Reading a nanobody's interface with a Vagococcus DUF2187 protein

The target is a DUF2187 domain-containing protein from Vagococcus, and the sequence used may be just one domain of it. The site spans several strands, adjoining loops and a helical stretch, mixing acidic side chains with exposed hydrophobic ones.

Target sequence: MEADKIEVGQTYTCESPLLKKSFKGTVEKIYDLSVLVDVHEFEDTDAKKVDDLNGRLVVPFYSVNPS

Starting nanobody: QVQLQESGGGLVQPGGSLRLSCAASGSVTYIYSAGWYRQAPGKQREQVATIGSAGTPSYADSVKGRFTISRDNAKNTVYLQMNSLKPEDTAVYYCNANVRLLSGRYVNSWGQGTQVTVSS

Computed backbone of the complex, before any changes:
């Protein structure tokens, strides 16, 4: 997703090599090439990893998609 | 396994306030994330507000600055503070939550809905 279209407080469909499936995350902070997201929804198979990450992870802009 | 019980709906005048509550009970360890949704007659259900595992809120444009979502993890309860209510906020409000069960599994559940009516 283009950086100027990403908004803090908006929920997007995201992907990460740290998780097996796509998930929904709410943007907490925008960095130069990535965003910090608060995980809102995820597949059960990712539950332990999401707990280990305390519900937050960094996602590059290219892995953020419109909801 | 889990029940979401909504409360706090009712009739209020324009400009008034209401606070909705959504309490999770049953085989629940905690609420991971949650949201409030609303449906007016003849309309599709729409997202009003959500809150993630770290507490990050998200709001529909139509309610920004007027509504506040929050949660009390100790009570397994999610709230929606609704201020400056308008007639167009009239709808049935539903709680949706992703909860972690005692088994360690995650499930998504809906409440039954609570009516909010904003009218003089």
């Amino acid at each position: 997703m283009e950086a100027d279209k990403i908004e803090v407080g908006q929920t997007y469909t995201c992907e990460s090599p740290l998780l097996k499936k796509s998930f929904k995350g709410t943007v907490e902070k925008i960095y130069d090439l990535s965003v910090l997201v608060d995980v809102h929804e995820f597949e059960d198979t990712d539950a332990k990893k999401v707990d280990d990450l305390n519900g937050r992870l960094v996602v590059p802009f290219y892995s953020v998609n419109p909801s | 396994q889990v029940q979401l019980q909504e409360s706090g709906g009712g009739l209020v005048q324009p400009g008034g306030s209401l606070r909705l509550s959504c309490a999770a009970s049953g085989s629940v360890t905690y609420i991971y994330s949650a949201g409030w949704y609303r449906q007016a007659p003849g309309k599709q259900r729409e997202q009003v507000a959500t809150i993630g595992s770290a507490g990050t809120p998200s709001y529909a444009d139509s309610v920004k600055g007027r509504f506040t979502i929050s949660r009390d993890n100790a009570k397994n309860t999610v709230y929606l503070q609704m201020n400056s209510l308008k007639p167009e906020d009239t709808a049935v409000y539903y709680c949706n939550a992703n909860v972690r069960l005692l088994s360690g599994r995650y499930v998504n559940s809906w409440g039954q809905g609570t009516q909010v009516t904003v009218s003089s």

Numbering runs sequentially along each chain rather than following an antibody scheme. Every structure here is predicted, and every binding verdict is computed from those structures, not measured.

At the start, the binder's CDR2 hydrogen bonds to target D38, while binder S33 and N98 bond to the backbone of target H40. Binder Y32 and Y106 rest against target F42. Each variant is made from the best design so far, called the working design, and compared with it.

What is the expected binding outcome of I51P/G55S? Probably diminished binding. In CDR2, I51 grazes target H40, and the backbone of binder G55 bonds to target D38. The variant cannot be placed reliably, so its contacts are unknown. Proline restricts the backbone and serine lacks glycine's freedom, so either could distort the loop.

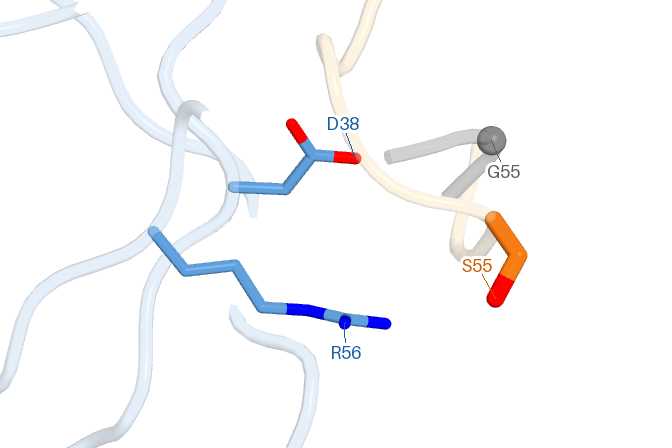
G55S, with the variant laid onto the earlier pose near target D38 and R56, shows the old side chain in gray, the new in orange and target residues in blue. The close-ups each come from a single predicted structure, whose polar contacts are dashed; the text counts only contacts that most of the models share.

Should someone ordering the Y32F variant expect better or worse binding? Better, by prediction. In CDR1, tyrosine touches target F42 and V50; phenylalanine keeps these and adds target V39 and H40. Elsewhere, binder R105 gains a salt bridge to target D44. Without its hydroxyl, the ring plausibly settles better into this largely hydrophobic patch. Y32F enters the working design.

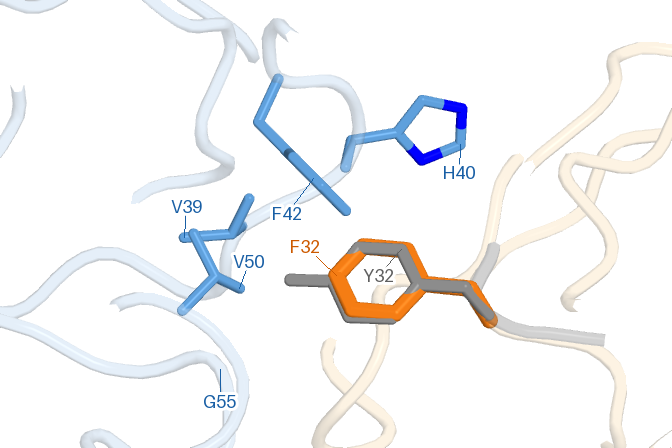
Y32F is shown with target V39, H40, F42, V50 and G55.

Is T56H/Y106W predicted to be beneficial, detrimental or neutral? Strongly detrimental. T56 in CDR2 lies against target T26, E28 and D38, bonding to D38 through both backbone and side chain. Y106 in CDR3 covers target F42 and A47 and bonds to target D51. No dependable pose emerges. Both replacements are bulkier and remove a hydroxyl, and their effects cannot be separated.

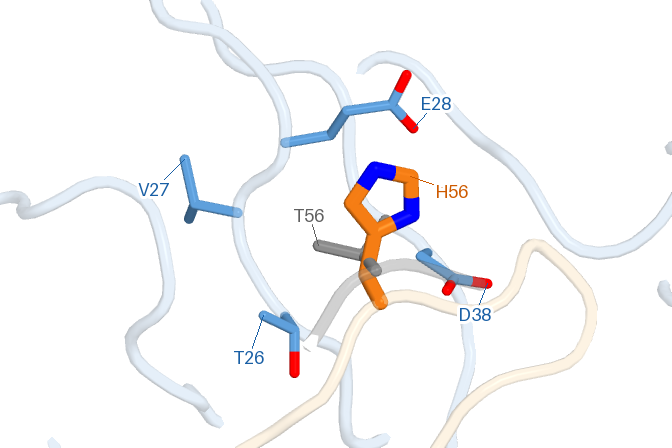
T56H is shown with target T26, V27, E28 and D38.

Does Y106G bind less well than the working design in the model? Yes, much less well, and its placement is uncertain. Glycine gives up the ring lying on target F42 and A47 along with the hydroxyl that reaches target D51. Lost contact surface and a floppier CDR3 are both plausible causes.

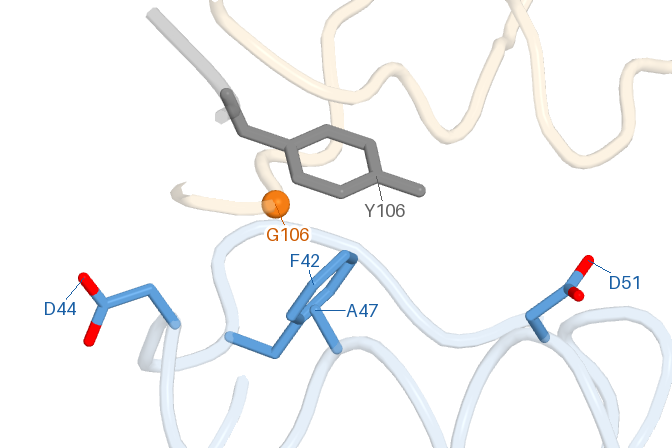
Y106G is shown with target F42, D44, A47 and D51.

Is R100W predicted to improve on the working design? No, it is a large step backward. R100 in CDR3 forms a salt bridge with target D51, and the tryptophan variant finds no convincing fit. A bulky neutral ring cannot supply the positive charge that this acidic spot appears to favor.

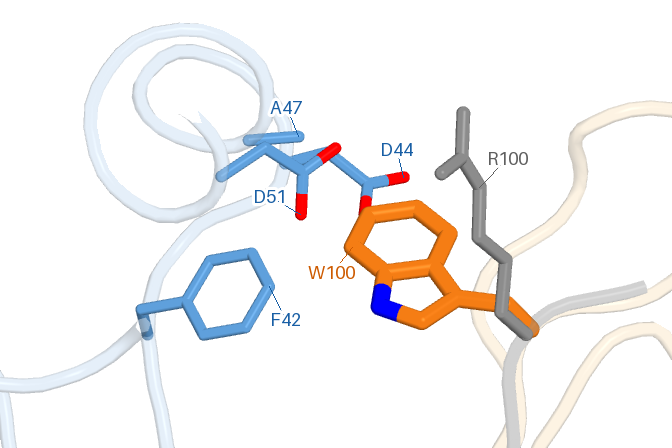
R100W is shown near target F42, D44, A47 and D51, with the variant laid onto the earlier pose.

If the working design acquires F32R/P57A, which way would predicted binding move? Sharply downward. F32 nestles among target V39, H40, F42 and V50, whereas P57 in CDR2 only brushes target G9 and T26. The new arrangement is unresolved. Burying a charge in that patch could be costly, but losing proline's rigidity may also contribute.

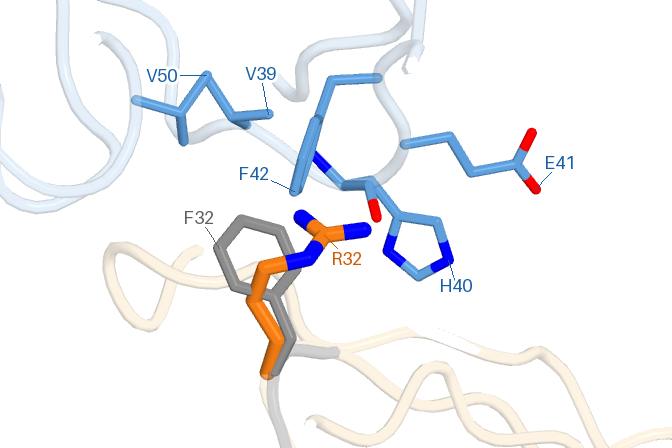
F32R is shown near target V39, H40, E41, F42 and V50, with the variant laid onto the earlier pose.

What binding outcome is expected from A54L/S58G? Probably greatly diminished binding. In CDR2, A54 touches target D38 and R56 and bonds to D38 through its backbone, while S58 bonds to the backbone of target G9. The variant has no trustworthy pose. Added bulk at one position and a missing hydroxyl at the other could each matter.

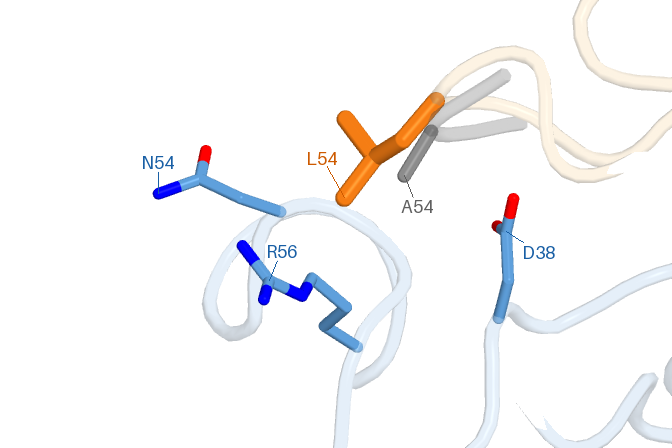
A54L is shown with target D38, N54 and R56.

Would an order for P57T be expected to yield a better or worse binder? Worse; predicted binding drops, and the docking becomes uncertain. The proline's glancing contacts with target G9 and T26 hardly explain this. It may instead hold CDR2 in shape beside T56.

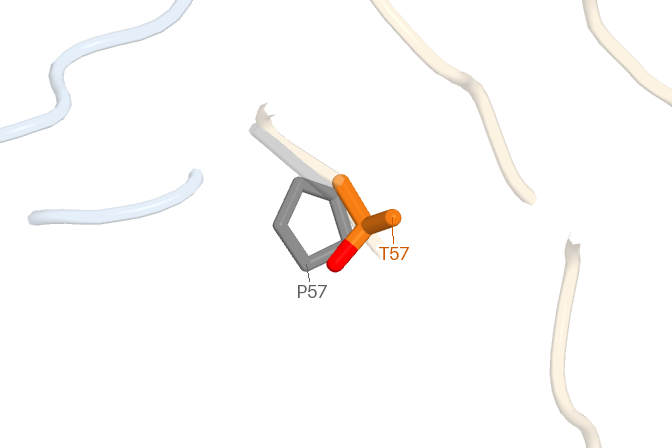
P57T is shown with no target residue close enough to draw.

Does the prediction class A54Y as beneficial, detrimental or neutral? Detrimental. Alanine fits against target D38 and R56, but with tyrosine the complex is not modelled reliably. The large ring may be hard to accommodate in this design while keeping the backbone bond to D38.

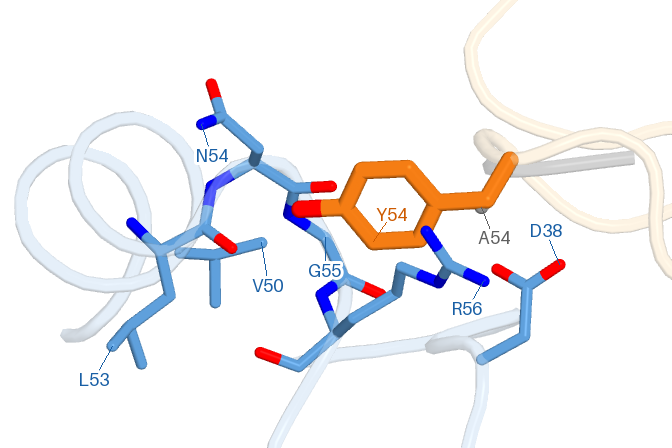
A54Y is shown near target D38, V50, L53, N54, G55 and R56, with the variant laid onto the earlier pose.

Is Y59D predicted to bind less well than the working design? Yes, less well, with no settled pose. This CDR2 tyrosine only skims target G9, so direct contacts explain little. Aspartate might weaken the nanobody's own packing or add unwelcome charge near an acidic target.

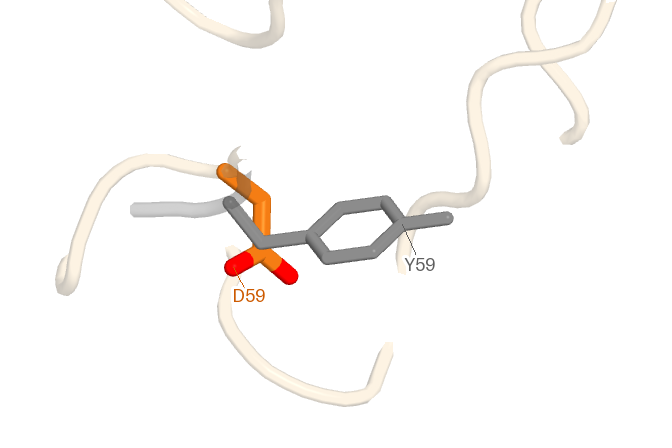
Y59D is shown with no target residue near enough to appear.

Is A54L alone an improvement in the model? No, a step backward, and the pose is again doubtful. Branched leucine apparently cannot stand in for alanine against target D38 and R56 in this design. The drop is smaller than with A54L/S58G, suggesting that losing the serine carried its own cost.

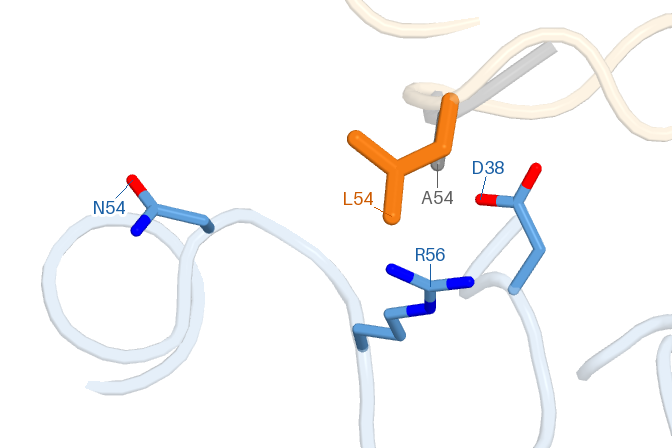
A54L on its own is shown with target D38, N54 and R56.

Suppose the working design takes on Y106F: where does predicted binding go? Probably nowhere; it stays about flat. Phenylalanine still covers target F42 and A47, though the hydrogen bond to target D51 disappears, as does the bridge between binder R105 and target D44. Set beside Y106G, this suggests that the ring matters more than the hydroxyl. The working design keeps tyrosine.

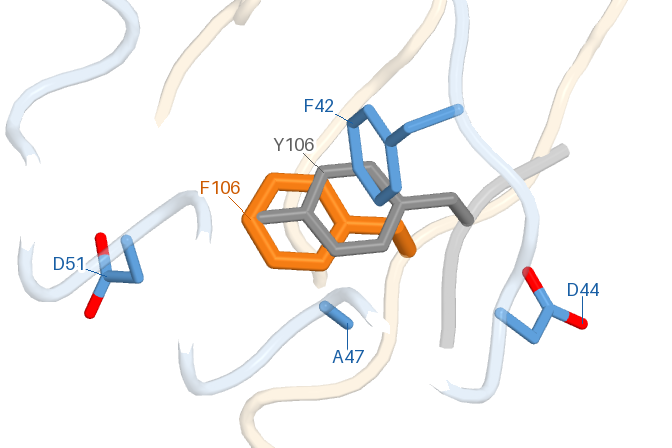
Y106F is shown with target F42, D44, A47 and D51.

What is the expected effect of F32N? Probably a severe loss of binding. The ring that contacts target V39, H40, F42 and V50 becomes a small polar amide, and no credible pose remains. With no second change involved, this supports a need for hydrophobic surface at binder position 32.

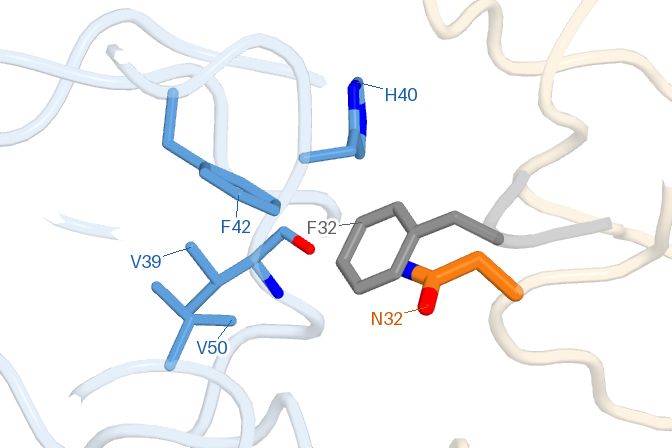
F32N is shown with target V39, H40, F42 and V50.

For someone weighing an order of T50V/G52S, is the forecast better or worse binding? Far worse. In CDR2, binder T50 leans on target H40, and G52 lies lightly against target D38, V39 and H40. The variant's position is unresolved. Valine removes a hydroxyl beside the histidine, and serine adds a side chain where room may be scarce; either could be responsible.

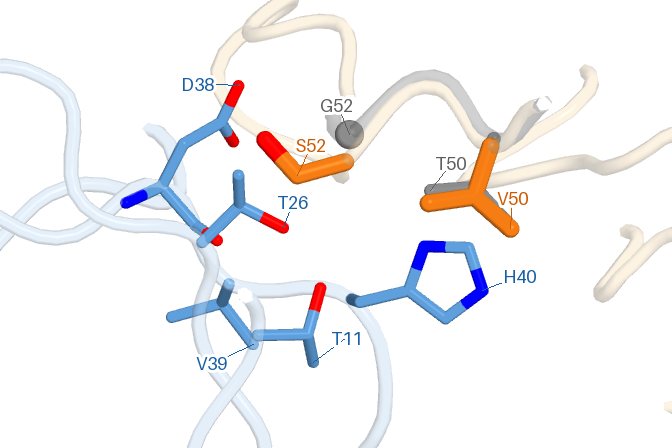
G52S and T50V are shown near target T11, T26, D38, V39 and H40, with the variant laid onto the earlier pose.

Is F32I/A54F computed to be beneficial, detrimental or neutral? Highly beneficial. I32 keeps contact with target F42 and reaches target D51, leaving V39, H40 and V50. F54 retains the backbone bond to target D38 and lies against target N54 and R56. Binder Y30 now touches target D51, framework Y37 bonds to target E41, and binder T50 bonds to target H40, while binder S53 loses bonds to target D38 and V39.

These scattered shifts suggest that the nanobody has reseated itself. That might explain why a large residue now fits at binder position 54 when leucine and tyrosine did not, although neither change can be credited alone. Both are carried forward.

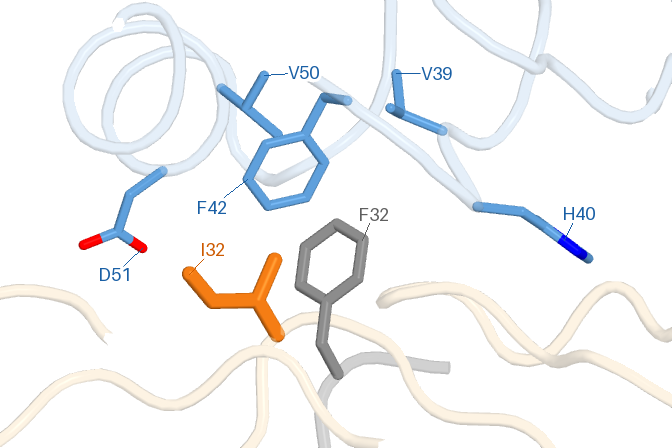
F32I is shown with target V39, H40, F42, V50 and D51.

Does F54M bind less well than this new working design, by prediction? No, it binds better. Methionine preserves the backbone bond to target D38 and the contact with target R56, trading contact with target N54 for packing against D38. Its flexible, unbranched chain may follow this surface more closely than a rigid ring. M54 joins the working design.

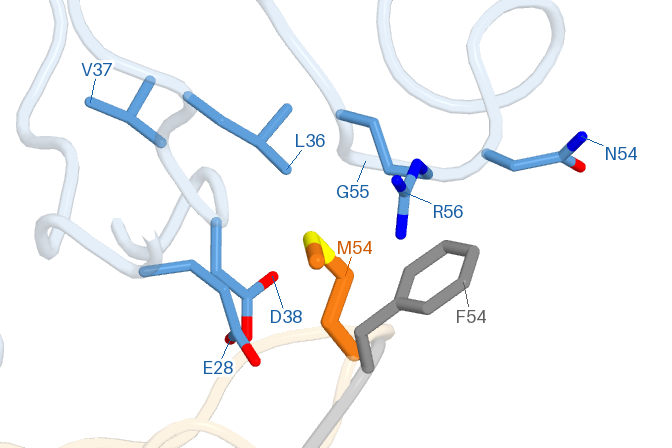
F54M is shown with target E28, L36, V37, D38, N54, G55 and R56.

Is S58D predicted to be an improvement? No, a step backward. By now S58 bonds to target T11 and touches target T26. Aspartate keeps the T11 bond but shifts its packing from T26 to T11. Binder T56 gains a bond to target H40, while binder G55 loses its backbone bond to target D38. The added negative charge may sit poorly near this acidic face and unsettle CDR2. Serine stays.

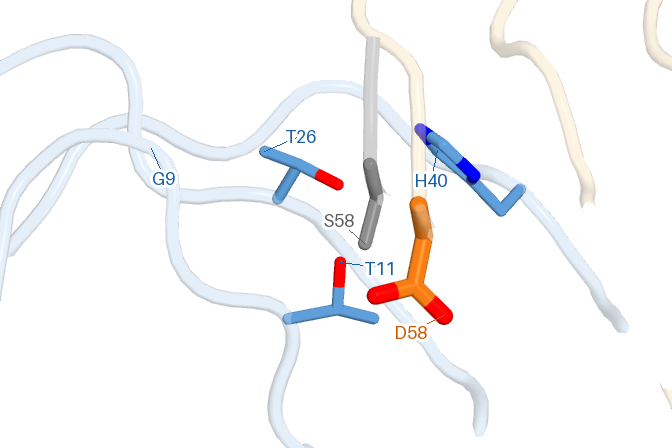
S58D is shown with target G9, T11, T26 and H40.

The best design overall is the starting nanobody with Y32I/A54M. It is predicted to bind far better than the start, with moderate confidence in the modelled interface.

Final sequence: QVQLQESGGGLVQPGGSLRLSCAASGSVTYIISAGWYRQAPGKQREQVATIGSMGTPSYADSVKGRFTISRDNAKNTVYLQMNSLKPEDTAVYYCNANVRLLSGRYVNSWGQGTQVTVSS

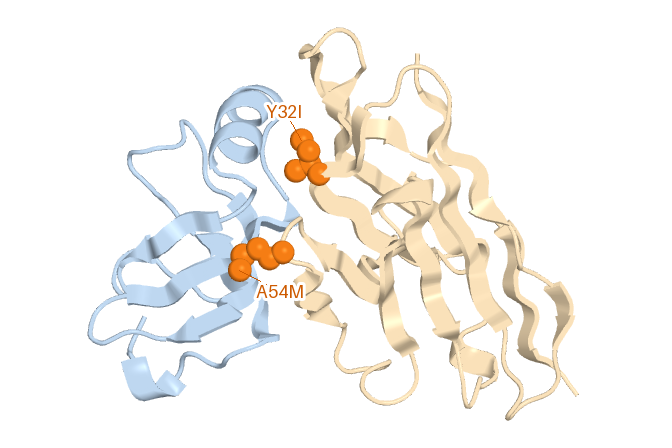
The final complex shows the target in pale blue, the binder in pale orange and the side chains that differ from the start as orange spheres.

The predictions favor a binder that wraps CDR2 backbone around target D38, with T56 adding a side-chain bond and S33, T50 and G52 engaging target H40. They favor keeping binder G52, G55, P57 and Y59, although the glycines were only changed in pairs, and a small neutral serine at 58. Methionine does best at binder position 54, but only has support alongside I32; leucine and tyrosine fare poorly alongside F32.

Across the rest of the site, the predictions favor a hydrophobic residue at binder position 32 against target F42, tyrosine or phenylalanine at 106 near target A47, and arginine at 100 to pair with target D51. They argue against small polar or charged residues at 32, stripping the ring from 106, replacing the charge at 100 with bulk, and putting aspartate at 58 or 59.